Researcher: The target is a CdiA-CT RNase A domain-containing protein from Alphaproteobacteria: MMERVRKSQWGNLLAHGGLQRDVSFDSRESANDLVNRTLEINAQRVDEVAPGEKDRAYFTTRFGYRTGREAYITKDGVMYMRNTYGVAIYIVRDRRSSRGYHVQSAFPYNEGD

The starting design is an antibody Fv: VH: QVQLVQSGAEVKKPGSSVKVSCKASGGSIKKLIISWVRQAPGQGLEWMGWIVRFFGMKNYAQKFQGRVIITADESSNTAYMELNSLKSEDTAVYYCAKNKPPDKPVPLPGLSLIFDIWGQGTMVTVSS VL: DIVLTQTPLSLPVSLGDQASISCRSSQSLVNFNGDTILHWYLQKPGQSPKLLIYKVSNRFSGVPDRFSGSGSGTDFTLKISRVEAEDLGVYFCSQGTFQIPVTFGAGTKLELK

Predicted starting complex, target first:
């Protein structure tokens, strides 16, 4: 099972003043690898969407190394960045896809903050 | 209260470029999420892209990739949208708009783009 | 890109009528955090658009309570309980995130009979 991360899922976060990947995954290759590993680790939740009965699933996985950076906005409008050590994936059932689902969102993430 | 004031109407020839300004007051442009949206006469709204100066991030709609340049200048507190290689189809009112702050903390990949304050619009007419 | 389909495109009313405007999405608009990310704007003649309702049902500051939004998943409705003259104009639904390109419905023109 191999997911190819599309620009809409990854590249929209790459533009940063002189450093293109500061606020998301470090590269498209790293994003592909991390997303596929996360899908594999969460195979049961993926199967609940396709071929299962759920319309969608959201899950996260922690890794023992830096997965990227996240930009964050609080309710008071304060903006900050931090390194991430996890990945979040949101999948949606998609009868047009050969897999029966597509990855709606994928991003580096720190769970529990 | 943030306000966005745009530059005046422009008339351009095909093949030229236009640069529309959007000056913020009541808040720092660095800490705003600014989008550009256009509306051709009698038509709907079309999103062009966004910029967040604080993070050095920008994103363009695929249709405009390669023709649009969105920037923000902290010293003048002004965002800019430049559209190159103009065609008659680019005749439109161009709006800048800022994003509403989220009701609760959210990582940016999931932040909904919700335009709470709009500039007054800038008419750009492309004709020979 | 996610397509938003508004119906009707034109809605003739008398002042005091209830009005109902539909927006249908080509994909579910439920985000990974459980929010449904659909918004409504009003553009009065000669003016910039103005935010009315965000995330389906939340009235923006200063919007009268005669405006209400509802819906789930892919089907959404904006209702005006008693149309007033200042409500005339074009209503747009919208969706999008940092990762998902912003799209608008084609608009519904609310106009007097």
């Amino acid at each position: 099972m191999m997911e190819r991360v599309r620009k809409s899922q990854w590249g929209n976060l790459l533009a940063h003043g002189g450093l293109q990947r500061d606020v998301s995954f470090d590269s498209r290759e790293s994003a592909n690898d991390l997303v596929n590993r996360t899908l594999e680790i969460n195979a049961q939740r993926v199967d609940e969407v396709a071929p299962g009965e759920k319309d969608r699933a959201y899950f996260t996985t922690r890794f023992g190394y830096r997965t990227g950076r996240e930009a964050y906005i609080t309710k008071d409008g304060v903006m900050y960045m931090r390194n991430t050590y996890g990945v979040a994936i949101y999948i949606v059932r998609d009868r047009r896809s050969s897999r029966g689902y597509h990855v709606q969102s994928a991003f580096p993430y720190n769970e529990g903050d | 209260q943030v306000q966005l004031v745009q530059s005046g109407a422009e008339v351009k020839k095909p093949g030229s470029s236009v640069k529309v300004s959007c000056k913020a007051s009541g808040g720092s442009i660095k800490k705003l999420i600014i989008s550009w949206v256009r509306q051709a006469p009698g038509q709907g709204l079309e999103w062009m892209g966004w910029i967040v100066r604080f993070f050095g991030m920008k994103n363009y709609a695929q249709k405009f990739q390669g023709r649009v340049i969105i920037t923000a200048d902290e010293s003048s507190n002004t965002a800019y949208m430049e559209l190159n290689s103009l065609k008659s189809e680019d005749t439109a009112v161009y709006y800048c708009a800022k994003n509403k702050p989220p009701d609760k903390p959210v990582p940016l990949p999931g932040l909904s783009l919700i335009f709470d304050i709009w500039g007054q619009g800038t008419m750009v007419t492309v004709s020979s | 890109d996610i397509v938003l389909t508004q119906t009707p495109l034109s809605l003739p009313v008398s002042l005091g009528d209830q009005a109902s405007i539909s927006c249908r999405s080509s994909q579910s608009l439920v985000n990974f955090n459980g929010d449904t990310i659909l918004h409504w704007y009003l553009q009065k003649p000669g003016q910039s658009p103005k935010l009315l309702i965000y995330k389906v049902s939340n009235r923006f500051s200063g919007v009268p309570d005669r405006f209400s939004g509802s819906g789930s998943g892919t089907d959404f409705t904006l209702k005006i309980s008693r149309v007033e003259a200042e409500d005339l104009g074009v209503y747009f639904c919208s969706q999008g995130t940092f990762q998902i390109p912003v799209t608008f419905g084609a608009g519904t023109k609310l106009e007097l009979k």

How does it sit?

Modeller: It has no reliably predicted position on the target. Nothing here is measured: structures and effects on binding are all computed. Numbering runs sequentially along each chain. Binder residues carry VH or VL, and the others are the target's.

Researcher: What does VH Phe55→Pro + VH Pro102→Gly + VL Phe32→Leu do?

Modeller: These positions lie in CDR-H2, CDR-H3 and CDR-L1, with no known partners. The candidate is predicted to be harmful. Its placement is uncertain too, so contacts cannot explain why.

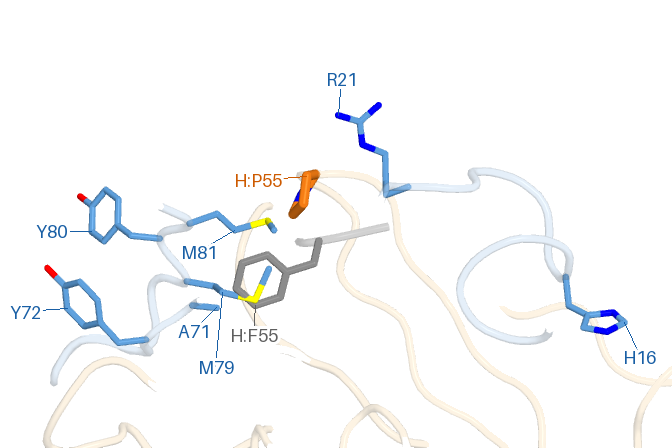
VH Phe55→Pro, with the old side chain gray, the new one orange, and target residues including Ala71, Met79 and Met81 blue. Only one of the repeated predictions is pictured each time, with dashes for its possible hydrogen bonds; some don't hold up in repeat predictions, and the text doesn't count them.

Researcher: And VH Lys58→Thr + VL Asn31→Gly + VL Phe32→Pro, in CDR-H2 and CDR-L1?

Modeller: That is also predicted to be harmful, again without a dependable interface to interpret. The starting sequence remains the working design.

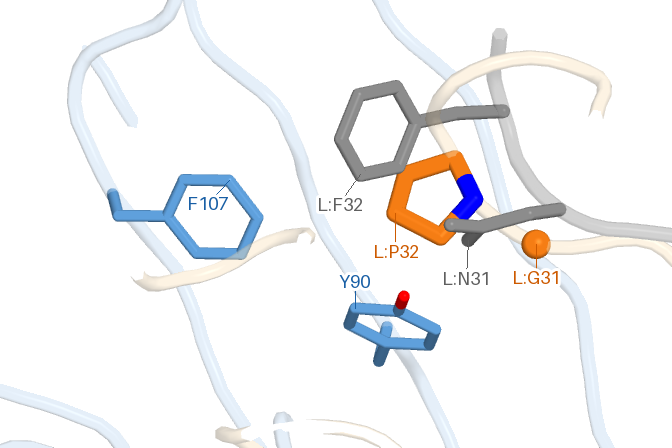
VL Phe32→Pro + VL Asn31→Gly near target Tyr90 and Phe107, with the old binder laid onto the new pose.

Researcher: What about VH Pro105→Gly, in CDR-H3?

Modeller: The proline has no assignable contacts. Replacing it is predicted to be helpful, and this becomes the working design. The Fv now takes a defined position, with the backbone of VH Gly105 hydrogen-bonded to Tyr72. Glycine probably frees the loop to lie along that target strand.

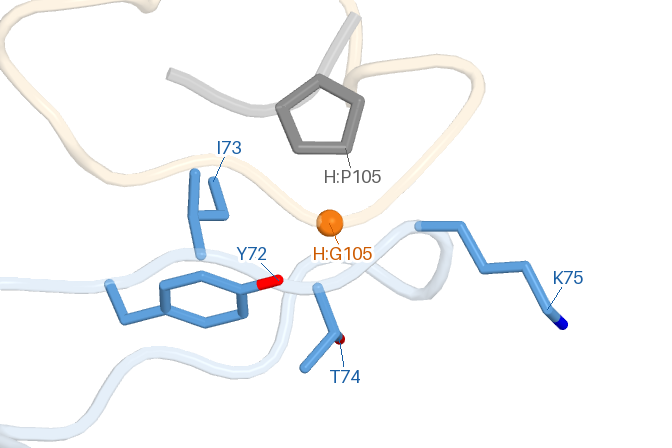
VH Pro105→Gly beside target Tyr72, Ile73, Thr74 and Lys75.

Researcher: How does VH Phe54→Met + VH Pro102→Asn + VL Phe98→Leu compare?

Modeller: The old residues rest against Met79, Ile73 and Asp22, respectively. The combination is predicted to be harmful and is dropped. The placement becomes uncertain again, perhaps because several supports change together, though no single mutation can be blamed.

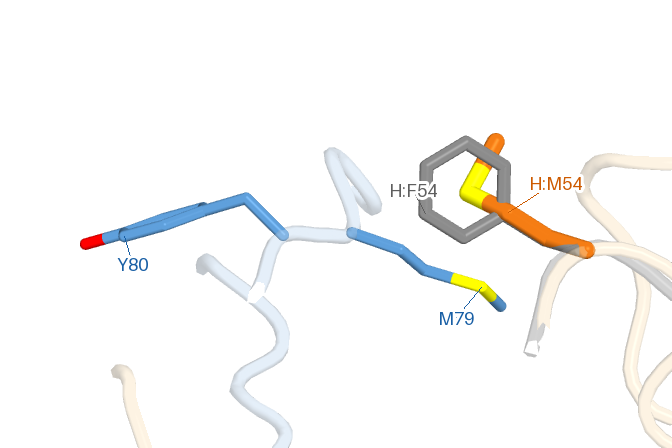
VH Phe54→Met near target Met79 and Tyr80, with the candidate laid onto the earlier design's pose.

Researcher: Take VL Phe98→Val alone, removing the CDR-L3 ring that meets Asp22.

Modeller: It is predicted to be harmless, with no gain, so it is not kept. Valine finds no lasting partner, and VH Leu108 loses its packing against Tyr72 and Ile73. Those contacts appear dispensable.

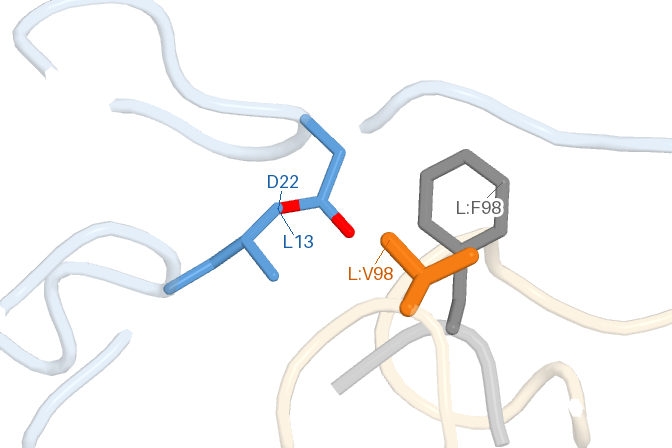
VL Phe98→Val with target Leu13 and Asp22.

Researcher: What of VH Gly56→Val + VH Lys58→Arg + VL Phe98→Met?

Modeller: The glycine grazes Arg21, the lysine has no regular partner, and the phenylalanine meets Asp22. The set is predicted to be neutral, leaving the working design unchanged. The Fv shifts, VH Val56 brushes Arg6, and the other new residues hold nothing consistently. VH Leu108 also leaves Tyr72. Apparently only minor contacts are exchanged.

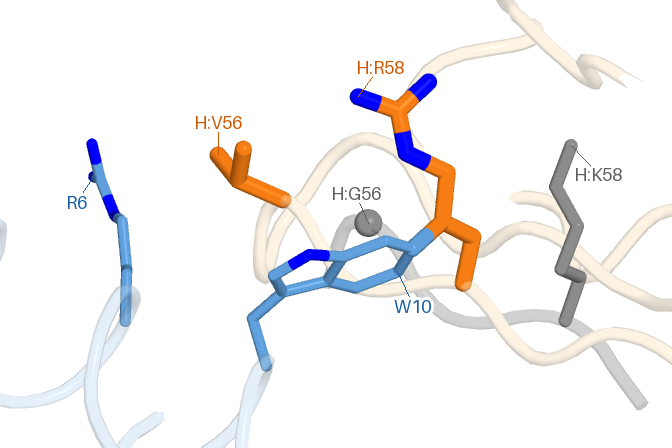
VH Gly56→Val + VH Lys58→Arg with target Arg6 and Trp10.

Researcher: And VH Leu111→Thr, in CDR-H3?

Modeller: The leucine lies against Ile73. This mutation is predicted to be harmful, so leucine stays. Threonine fails to hold Ile73, while VH Leu108 loses Tyr72 and VL Phe98 loses Asp22. Since those latter losses are tolerated in other candidates, the likely cost is leaving hydrophobic Ile73 beside a shorter, more polar side chain.

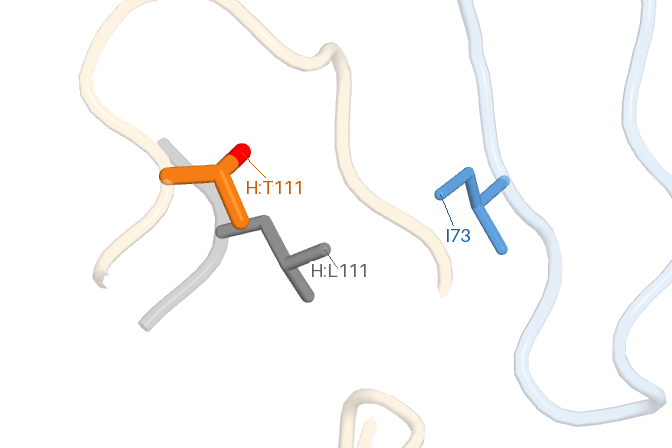
VH Leu111→Thr beside target Ile73.

Researcher: What happens with VH Lys31→Asn + VH Lys104→Arg + VH Pro109→Ser?

Modeller: VH Lys31, in CDR-H1, skims Met79. In CDR-H3, VH Lys104 skims Lys75, and VH Pro109 sits against Asp22 and Val23. Together the mutations are predicted to be helpful, and all enter the working design. The asparagine lightly touches Gly77 and Met79, and the arginine Ile73 and Lys75. The serine backbone hydrogen-bonds to Asp22, as does VL Gln99. Unlike proline, serine has a backbone NH to offer, a plausible explanation, although its effect is not isolated.

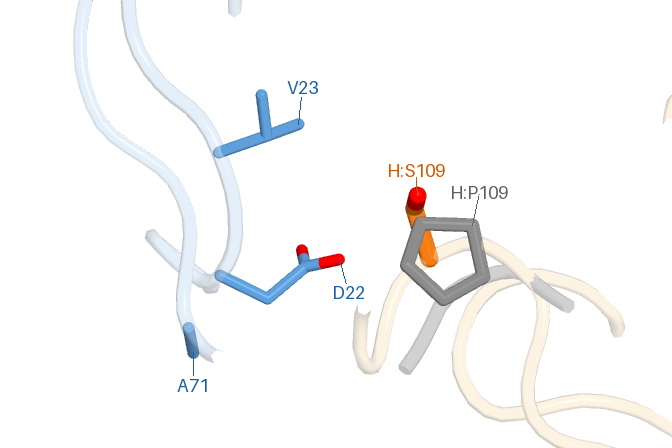
VH Pro109→Ser with target Asp22, Val23 and Ala71.

Researcher: How does VL Phe98→Val fare in this background?

Modeller: Here the phenylalanine contacts Asp22 and makes a backbone hydrogen bond to Gln20. The swap is again predicted to be harmless and is not adopted. Valine has no persistent contact, and VH Leu108 loses its packing with Tyr72 and Ile73. The ring seems optional in both backgrounds.

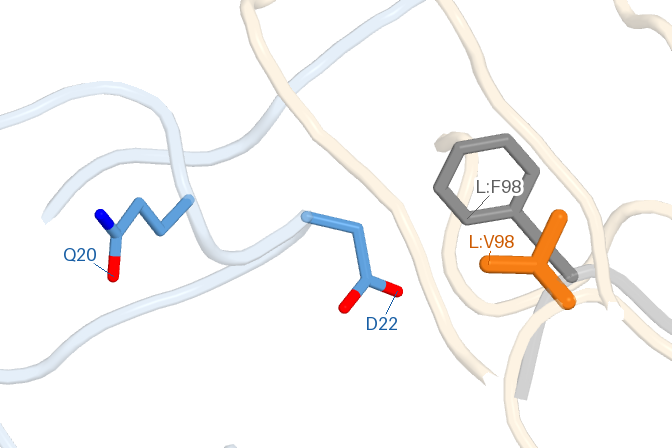
VL Phe98→Val with target Gln20 and Asp22.

Researcher: Consider VH Gly105→Phe, where the backbone bonds to Tyr72.

Modeller: That is predicted to be severely harmful, and glycine stays. The ring contacts Tyr72, Thr74 and Tyr80, but the backbone bond disappears and the Fv moves. VH Ser109 gains a hydrogen bond to Glu70, while VH Met57 loses Arg21 and Asp22, and VL Phe98 loses Asp22. With both proline and phenylalanine faring worse, this position probably needs glycine's small size or backbone freedom.

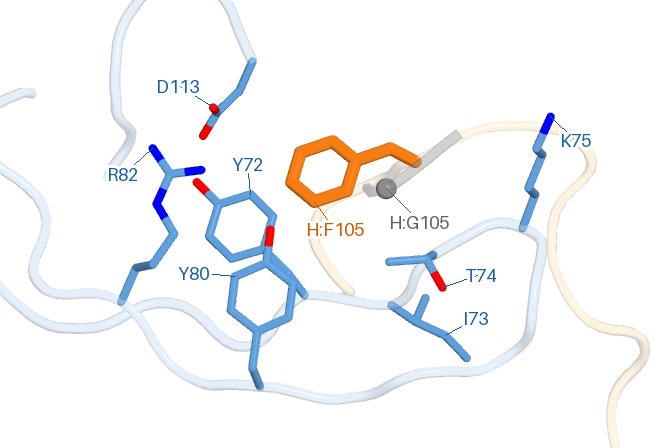
VH Gly105→Phe among target residues including Tyr72, Thr74 and Tyr80.

Researcher: What about VH Asn31→Arg, at the light contact with Gly77 and Met79?

Modeller: The prediction is a harmless change with no advantage, so asparagine remains. Arginine only brushes Met79, as lysine did, suggesting that a long positive side chain finds little to grip here.

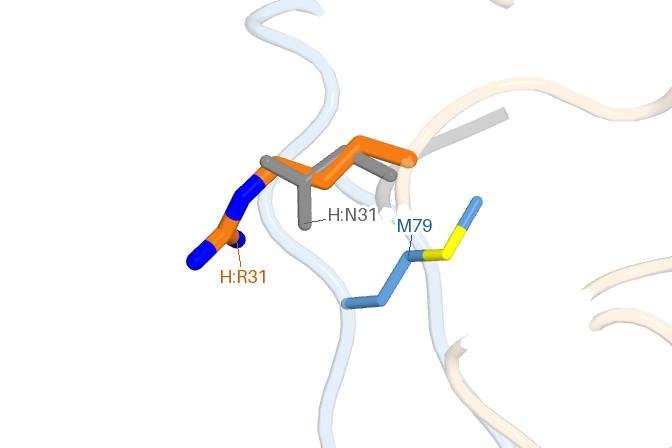
VH Asn31→Arg beside target Met79.

Researcher: And VH Lys30→Arg + VH Phe55→Val + VH Gly110→Leu?

Modeller: Of these, only the phenylalanine is steadily engaged, against Ala71, Met79, Tyr80 and Met81. The candidate is predicted to be neutral and is set aside. In a shifted pose, VH Val55 meets Arg21 and Asp22, VH Leu110 reaches Tyr109, and VH Arg30 stays free. VH Phe54 picks up Tyr80 and Met81, and VH Pro101 gains Gly77. However, VH Leu108 loses Tyr72 and VL Gln99 loses its bond to Asp22, so gains and losses may cancel.

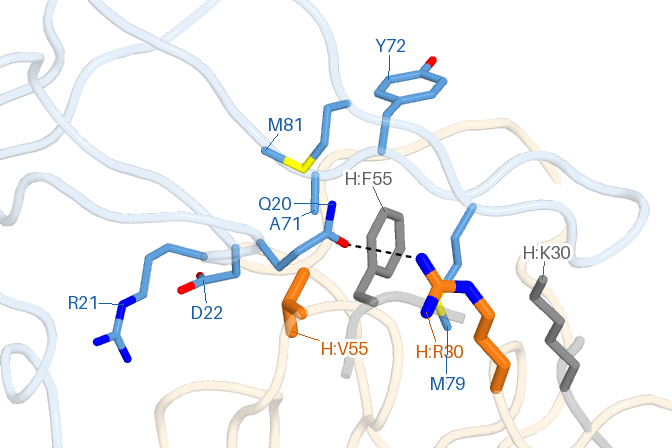
VH Phe55→Val + VH Lys30→Arg with target residues including Arg21, Asp22, Met79 and Met81.

Researcher: What does VL Phe32→Thr do?

Modeller: The ring lies against Tyr58 and Phe107. Removing it is predicted to be harmless, though the mutation is not carried forward. Threonine keeps only Tyr58, so the Phe107 contact seems to contribute little here.

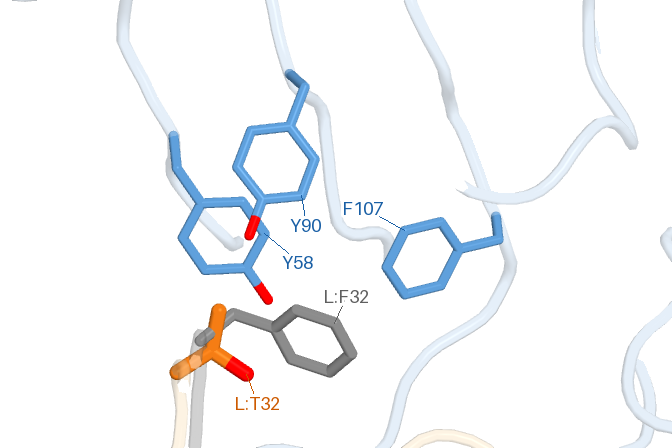
VL Phe32→Thr with target Tyr58, Tyr90 and Phe107.

Researcher: And VH Val106→Thr?

Modeller: This CDR-H3 valine pairs backbone to backbone with Ile73. Threonine is predicted to be neutral, and the working design stands. It preserves the pairing and adds a backbone hydrogen bond to Tyr72. Main-chain bonding is open to either residue, which may explain the tolerance.

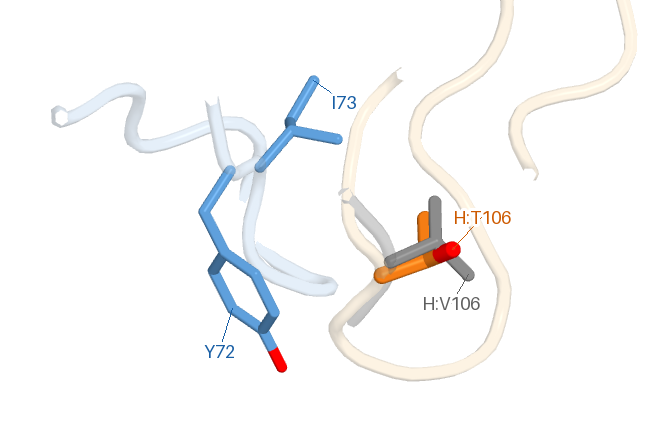
VH Val106→Thr beside target Tyr72 and Ile73.

Researcher: How about VH Phe55→Val + VH Val106→Phe + VH Gly110→Leu?

Modeller: Beforehand, the phenylalanine covers Ala71 and Met79 through Met81, the valine pairs with Ile73, and the glycine has no stable partner. This set is predicted to be helpful and becomes the working design. VH Val55 meets Arg21, VH Phe106 keeps the backbone pairing, and VH Leu110 lies against Phe107 and Tyr109. As the pose shifts, VH Asn31 hydrogen-bonds to the Met79 backbone and VH Phe54 gains Tyr80 and Met81, while VH Leu108 gives up packing with Tyr72 and Ile73.

The earlier, neutral candidate sharing two of these mutations had VH Lys30→Arg instead of VH Val106→Phe. The new ring may therefore help seat the loop with leucine against the aromatic patch, but its own contacts do not show how, and it is never tested alone.

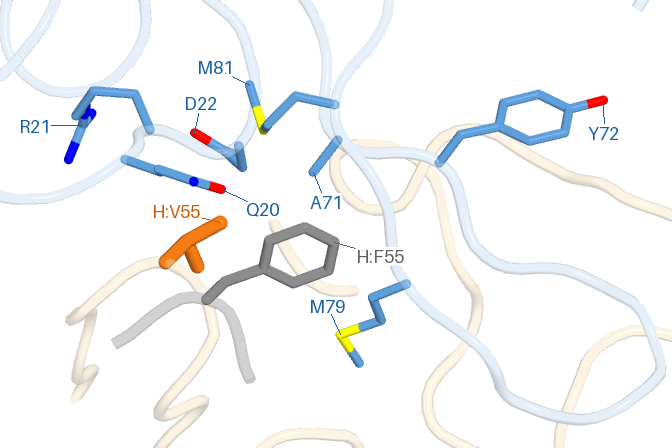
VH Phe55→Val with target residues including Arg21, Ala71, Met79 and Met81.

Researcher: What follows from VH Pro107→Thr + VL Asn31→Ile + VL Phe32→Leu?

Modeller: The CDR-H3 proline nestles against Glu70, Tyr72 and Asp113. The asparagine is unengaged, and the phenylalanine touches Tyr58, Phe107 and Tyr109. The candidate is predicted to be harmful and is discarded. Threonine trades the proline's packing for a hydrogen bond to Glu70, isoleucine stays free, and leucine keeps Tyr58 and Phe107 but misses Tyr109. VH Leu110 also loses Phe107. Reduced packing against aromatic residues may be the cost, though it cannot be assigned to one mutation.

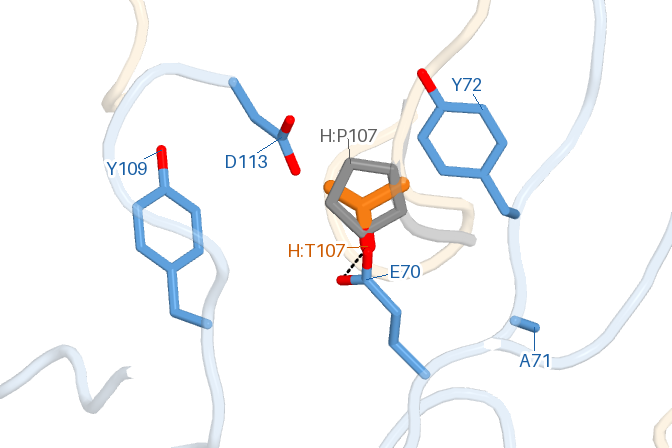
VH Pro107→Thr with target residues including Glu70, Tyr72 and Asp113.

Researcher: And VH Lys30→Arg + VH Lys58→Thr + VH Pro101→Ser?

Modeller: VH Lys30 grazes Met79, VH Lys58 has no consistent contact, and VH Pro101 rests on Gly77. The mutations are predicted to be harmless but bring no gain and are left out. Arginine still grazes Met79, threonine stays free, and serine hydrogen-bonds to the Gly77 backbone, possibly an even trade for the packing.

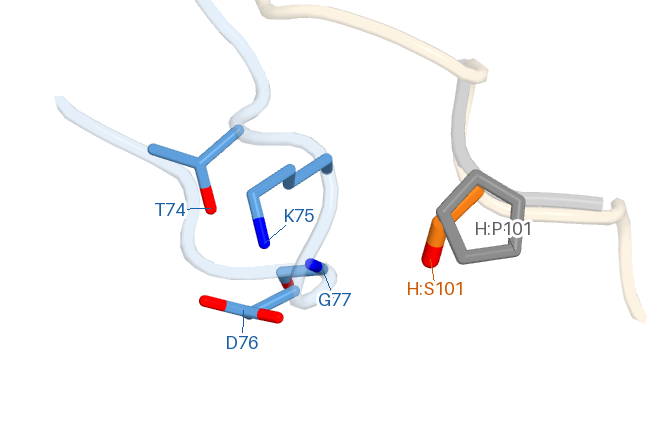
VH Pro101→Ser with target Thr74, Lys75, Asp76 and Gly77.

Researcher: Which design is best overall?

Modeller: The one carrying VH Lys31→Asn + VH Phe55→Val + VH Lys104→Arg + VH Pro105→Gly + VH Val106→Phe + VH Pro109→Ser + VH Gly110→Leu, with VL unchanged. It is predicted to be far better than the start, with moderate confidence in its modelled interface.

Its sequence is: VH: QVQLVQSGAEVKKPGSSVKVSCKASGGSIKNLIISWVRQAPGQGLEWMGWIVRFVGMKNYAQKFQGRVIITADESSNTAYMELNSLKSEDTAVYYCAKNKPPDRGFPLSLLSLIFDIWGQGTMVTVSS VL: DIVLTQTPLSLPVSLGDQASISCRSSQSLVNFNGDTILHWYLQKPGQSPKLLIYKVSNRFSGVPDRFSGSGSGTDFTLKISRVEAEDLGVYFCSQGTFQIPVTFGAGTKLELK

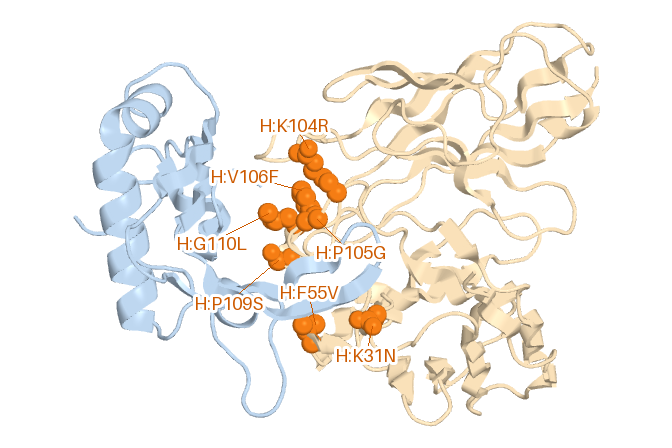
The whole final complex, with the target pale blue, the binder pale orange, and side chains that differ from the start as orange spheres.

Researcher: So what does this target want from a binder?

Modeller: The predictions favor a CDR-H3 that hydrogen-bonds through its backbone along the strand from Ala71 to Ile73: VH Gly105 to Tyr72, VH Phe106 to Ile73, and VH Leu108 to Ala71. Single mutations give the clearest support to the small, flexible VH Gly105 and to hydrophobic VH Leu111 against Ile73.

Around that core, they favor nonpolar packing. VH Pro102 and VH Pro107 lie along the strand, VH Ile33, VH Val52 and VH Phe54 gather around Met79, and VH Leu110 and VL Phe32 cover Phe107 and Tyr109. VH Val55, VH Met57 and the small, polar VH Ser109 meet the loop from Arg21 to Val23, while VH Asn31 and VL Gln99 supply hydrogen bonds to Met79 and Asn12. These preferences are less certain, resting mostly on grouped mutations or modelled contacts.

They argue against proline or a bulky ring in place of VH Gly105, a short polar replacement for VH Leu111, and disturbing several packing residues at once. An added contact is not expected to help if it costs the loop its fit along the target strand.